# Minibinder designs against lipoprotein signal peptidase

The target is lipoprotein signal peptidase from Petrotogaceae.

Target sequence: MDWLIPIILFLDQITKVLAREYLIGKNIEIIGDYITLTYVTNTGMAFGMLKGHSFYLGLVSTIIVTIIYIYRKIYMNNNKSLLFDIATVFIIGGAMGNLYDRIRFEYVVDMFSVKYFSVFNVADSFVTIGGILLAIYFIKKERNYTWKKTSW

Starting binder, 72 residues: PLQIFRKIIYKKFYFKLKKRLEKKEKKLKKKKKKGGKKDSDDEDELEEAIKQAKEGLKVLEIIMFATPVLTA

All structures and binding outcomes here are computational predictions, and none comes from an assay.

## 1. K27E

With K27E, predicted binding stays about where it was. Binder position 27, in helix 1, has no steady contact with the target as lysine or glutamate, which probably explains why reversing its charge matters little. Elsewhere, binder Q52 gains a hydrogen bond to target K141 and binder A66 meets target I64, without evident benefit. The starting design remains the running best.

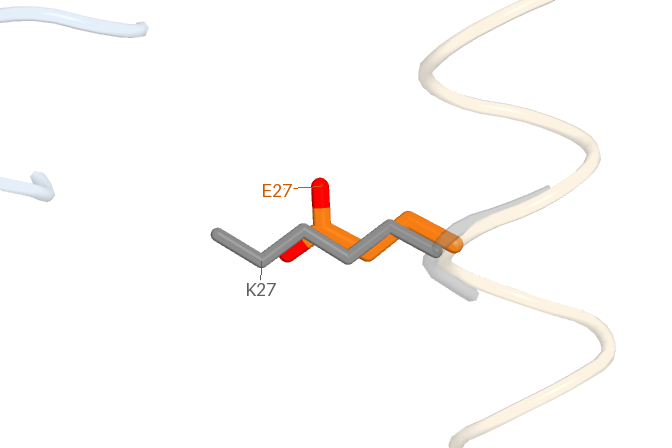
K27E, with no target residue close enough to draw; close-ups show the old side chain in gray, the new one in orange and target residues in blue. Only one of the repeated predictions is pictured each time, with dashes for its possible hydrogen bonds; the text follows the consensus of the predictions, so the two can differ.

## 2. Y10F and E55D

Under Y10F and E55D together, modelled binding is essentially unaffected. In binder helix 1, F10 still lies against target G131 and I132 but lacks the hydroxyl that bonded to the T128 backbone. In helix 2, the shorter D55 gives up the glutamate's hydrogen bond to target Y71 and its contact with Y75. Neither hydrogen bond appears essential. The pair is not kept.

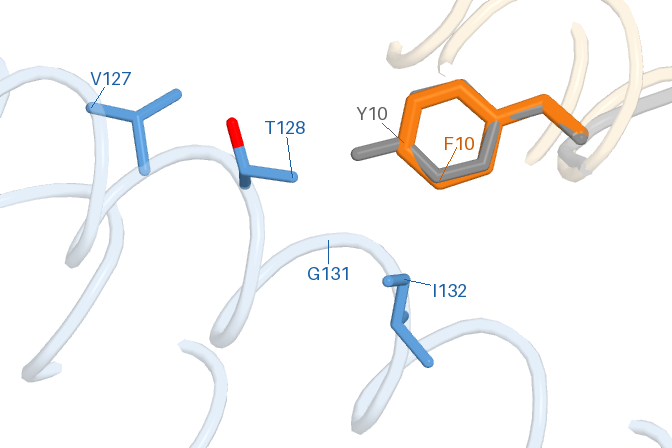
Y10F with target V127, T128, G131 and I132.

## 3. Q52E

Once Q52E is introduced, the predicted interaction persists almost unaltered. Binder residue 52, in helix 2, rests against target K141 in both forms. A glutamate could pair with that lysine, but no salt bridge appears. A new hydrogen bond from binder R20 to the target I139 backbone brings no clear gain, and the running best stands.

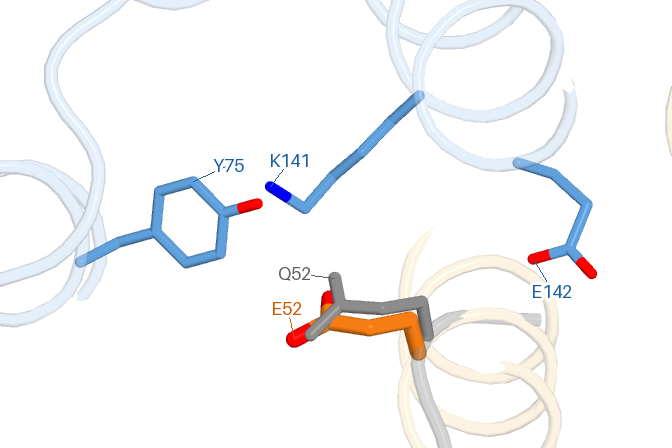
Q52E with target Y75, K141 and E142.

## 4. E55D and L70T

Binding after E55D and L70T is predicted to be weaker. The binder cannot be placed reliably, so the new contacts are unknown. Its L70, at the end of helix 2, had nestled among target S61, I64 and A95, with a backbone hydrogen bond to N98. A smaller, polar threonine would fill that spot poorly. Since E55D was tolerated in design 2, L70T is the likelier cause, though it is not tested alone. Both are dropped.

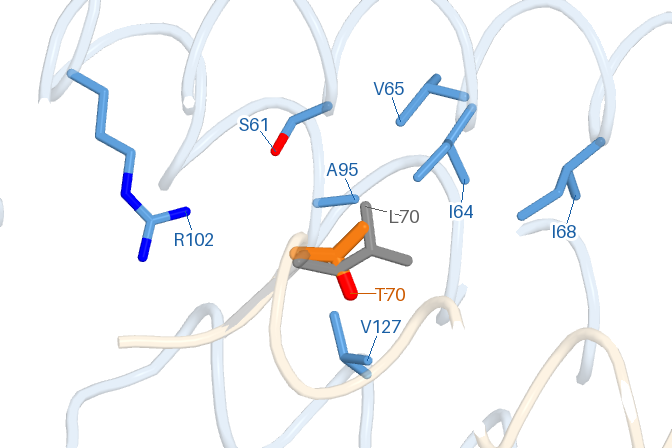
L70T with target S61, I64, A95 and neighboring residues.

## 5. F13L and I63R

The outcome of F13L and I63R is a large loss in predicted binding. No dependable bound arrangement emerges. In the running best, binder F13 covers target A135, I136 and I139 from helix 1, while binder I63 touches target L134 from helix 2. Leucine offers less surface than the ring, and arginine brings a charge to a nonpolar patch. Either could be responsible, and neither is kept.

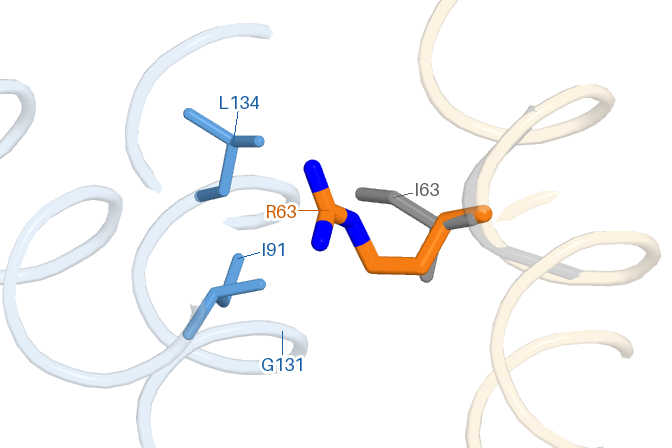
I63R with target I91, G131 and L134.

## 6. Q52T

What happens with Q52T is that predicted binding goes up. Binder T52 keeps the contact with target K141 and adds E142. Binder E55 now reaches target F138, and binder A66 meets target I64. A short, branched side chain may let helix 2 sit more snugly than the longer glutamine or glutamate does. This design becomes the running best.

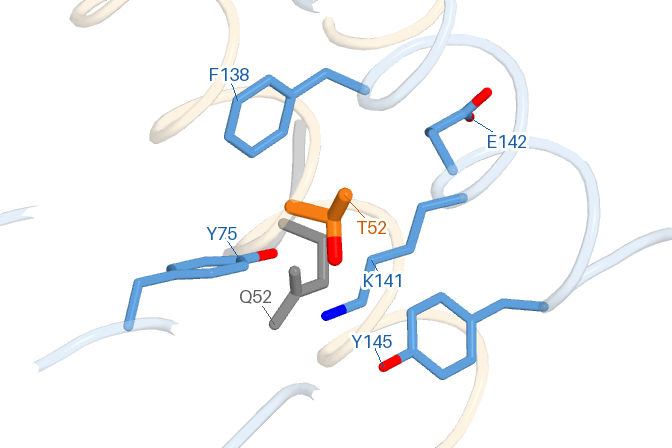
Q52T with target Y75, F138, K141, E142 and Y145.

## 7. L2I

As for L2I, computed binding is little affected. At the start of binder helix 1, leucine lies against target F117 and F120, and isoleucine holds both while also touching S118. The two side chains share size and hydrophobicity, so this aromatic patch seems to accept either. The running best keeps L2.

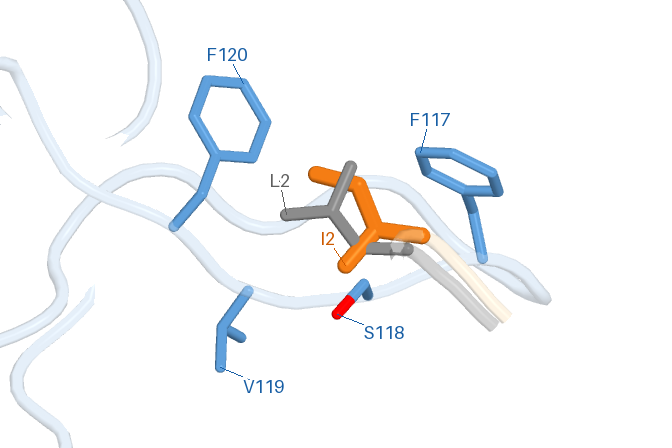
L2I with target F117, S118, V119 and F120.

## 8. F13W and K24H

Once F13W and K24H are introduced, the modelled interaction weakens. In the running best, binder F13 spans target I132, A135, I136 and I139. W13 retains only I136 and I139, and binder I9 and K16 lose contacts too, suggesting that the larger ring disturbs the seating of helix 1. Further along that helix, H24 trades the lysine's salt bridge with target E142 for a hydrogen bond and no longer touches T146. The effects cannot be separated, and both mutations are discarded.

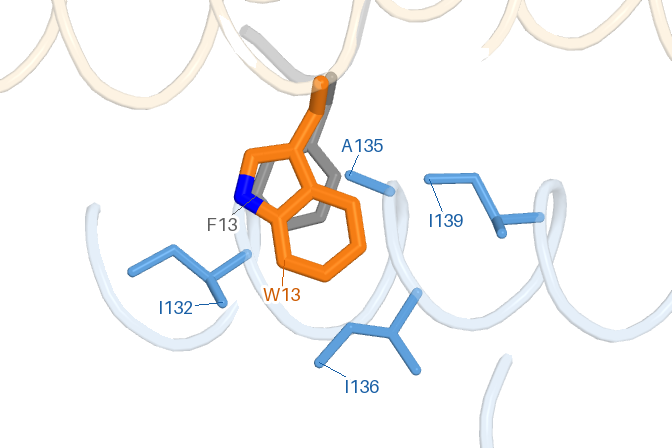
F13W with target I132, A135, I136 and I139.

## 9. L17N

Predicted binding after L17N is much weaker. Binder L17, in helix 1, leans on target I139 and E142, whereas asparagine only grazes I139. Binder Y10 also loses its hydrogen bond to the target T128 backbone, and binder K16 and E55 lose contacts. A small polar group probably cannot replace leucine's nonpolar surface, and a new bond from binder R6 to the target D124 backbone does not compensate. L17 stays.

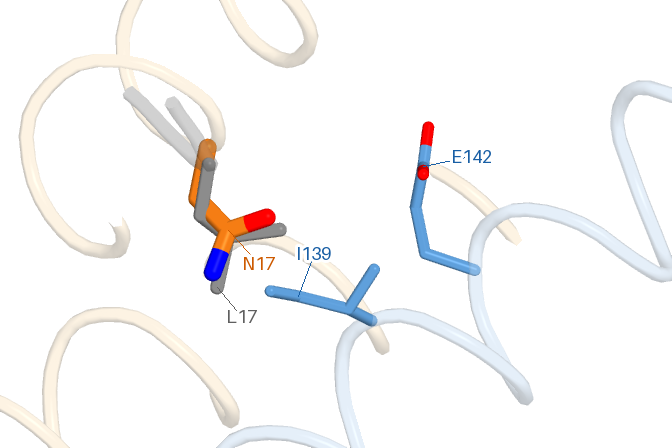
L17N with target I139 and E142.

## 10. L17W

The outcome of L17W for engagement of the target is a predicted loss. Locally the binder's tryptophan does more, keeping target I139 and E142, adding F138 and hydrogen bonding to E142. However, binder I9 and Y10 lose target I132, and binder F13 loses target I136. The bulky ring may lever helix 1 away from these residues. With design 9, this suggests that position 17 needs a medium-sized hydrophobic side chain. The running best is unchanged.

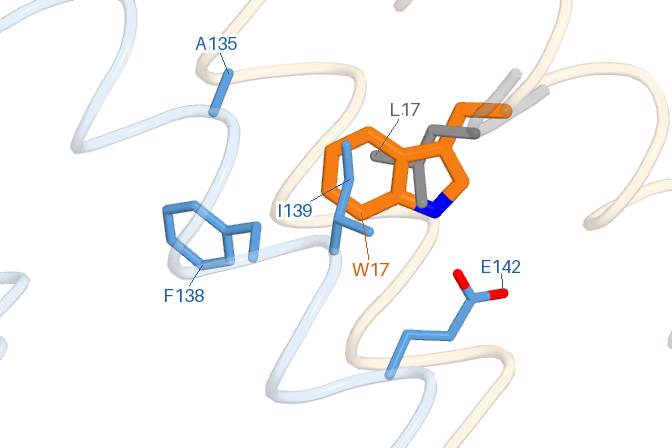
L17W with target A135, F138, I139 and E142.

## 11. F13T and A72L

With F13T and A72L, predicted binding goes down sharply. The model settles on no trustworthy placement. Threonine at binder position 13 would leave much of the hydrophobic patch from target I132 to I139 uncovered. The binder's terminal A72 had sat beside target V108, its backbone bonded to N42 and D124, and leucine may crowd this largely polar site. Neither effect is isolated, and neither mutation is carried forward.

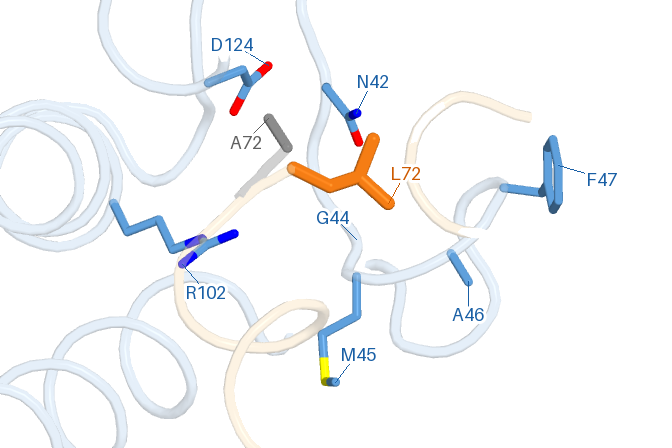
A72L with target N42, M45, R102, D124 and neighboring residues.

## 12. Y10L

In the case of Y10L, expected binding is roughly unaffected. Binder L10 loses the hydrogen bond to the target T128 backbone and only brushes G131, I132 and A135. Together with design 2, this suggests that neither the hydroxyl nor the ring is critical here. The running best retains Y10.

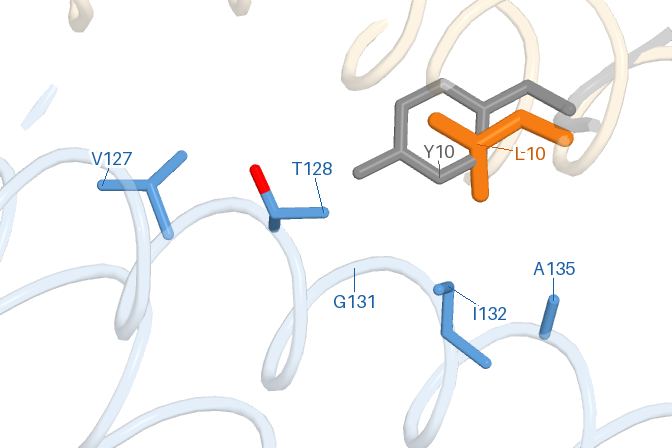
Y10L with target V127, T128, G131, I132 and A135.

## 13. R6Q

Once R6Q is introduced, the predicted interaction strengthens. Binder residue 6, in helix 1, touches and hydrogen bonds to target T128 in both forms, so its own contacts do not explain the gain. The start of the helix shifts: binder L2 leaves target F120, meets D124 and forms a backbone hydrogen bond to S118, while binder P1 leaves target F117. The shorter, neutral glutamine may permit this seating. R6Q joins Q52T in the running best.

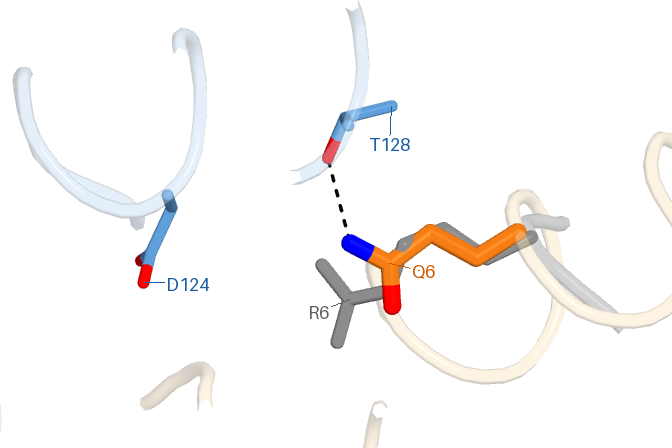
R6Q with target D124 and T128.

## 14. L2M

Binding after L2M is computed to be weaker. Binder M2 keeps target F117 and D124 and regains F120, but the backbone hydrogen bond to S118 disappears. Longer and more flexible than leucine or isoleucine, methionine may hold the start of helix 1 less firmly. The mutation is not kept.

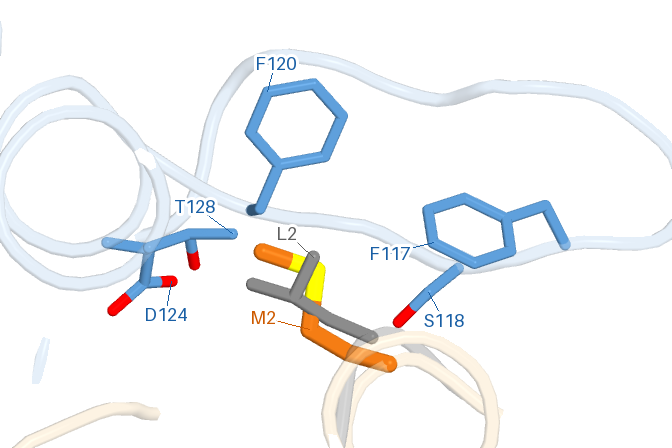
L2M with target F117, S118, F120, D124 and T128.

## 15. T52Q and A72T

The outcome of T52Q and A72T is a loss in modelled binding. Restored to glutamine, binder residue 52 touches target K141 and Y145 but no longer E142. Binder T72 keeps its backbone bonds to target N42 and D124 and adds hydrogen bonds to D110 and D124. Elsewhere, binder F13 loses target I132. Undoing the gain of design 6 plausibly explains the decline, leaving the effect of A72T alone unknown. Both are set aside.

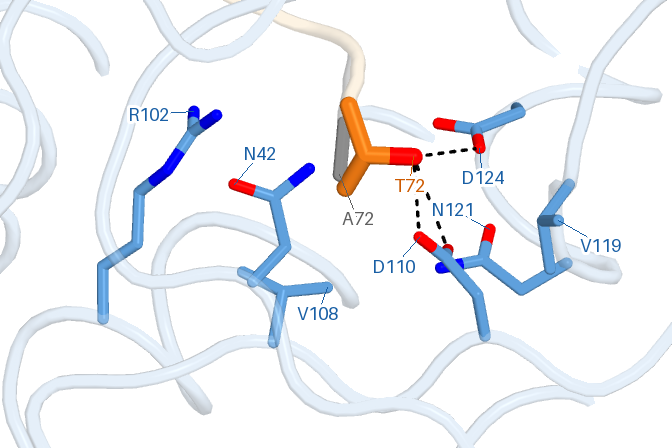
A72T with target N42, V108, D110, D124 and neighboring residues.

## 16. V69I and A72S

What happens with V69I and A72S is that predicted binding goes up. Near the end of binder helix 2, I69 keeps the backbone bonds to target S61 and R102, and its larger side chain lies against V60 and I64 rather than S61 and I64. Binder S72 loses the backbone bond to target N42 but keeps the one to D124, stays beside V108 and adds hydrogen bonds to D110 and D124. A small hydroxyl suits these carboxylates, although either mutation could supply the gain. Both enter the running best.

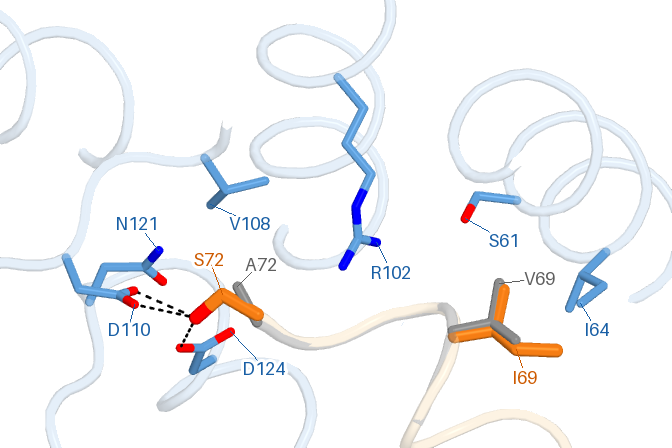
A72S and V69I with target S61, I64, R102, V108, D110 and D124.

## The final design

Design 16 is the best overall, carrying R6Q, Q52T, V69I and A72S. Its modelled interface is confident, and its predicted binding is far better than that of the starting design.

Final sequence: PLQIFQKIIYKKFYFKLKKRLEKKEKKLKKKKKKGGKKDSDDEDELEEAIKTAKEGLKVLEIIMFATPILTS

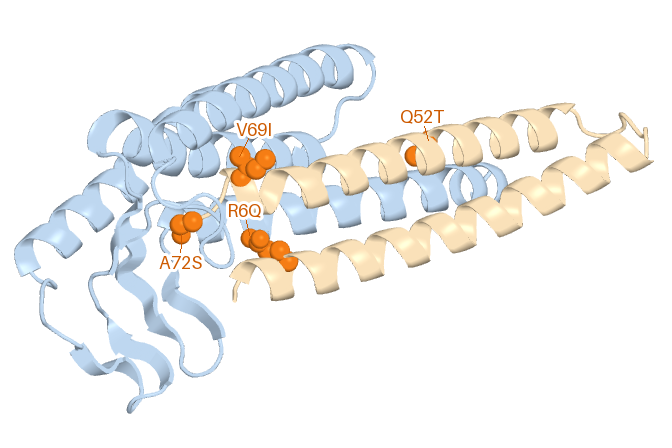
The final complex, with the target in pale blue, the binder in pale orange and side chains that differ from the start as orange spheres.

## What this target wants

The predictions favor well-fitted hydrophobic side chains along the target helix from I132 to I139. Leucine suits binder position 17, where asparagine and tryptophan both do worse. Phenylalanine seems best kept at 13, although its replacements all came with another mutation. Binder V59, L60 and I63 cover target L134, A135 and F138, and binder R20 and K24 form salt bridges with target E142.

Around this core, the models prefer glutamine at binder position 6, threonine at 52, and leucine over methionine at 2. Positions 10 and 27 tolerate the substitutions tried.

At the binder's C-terminus, the favored combination is hydrophobic I69 and L70 by target I64, backbone hydrogen bonds to target S61, N98, R102 and D124, and a small serine at 72 facing target D110 and D124. The predictions argue against a small polar or oversized residue at 17 and, less certainly because those mutations were paired, against a charge at 63, a polar residue at 70 and hydrophobic bulk at 72.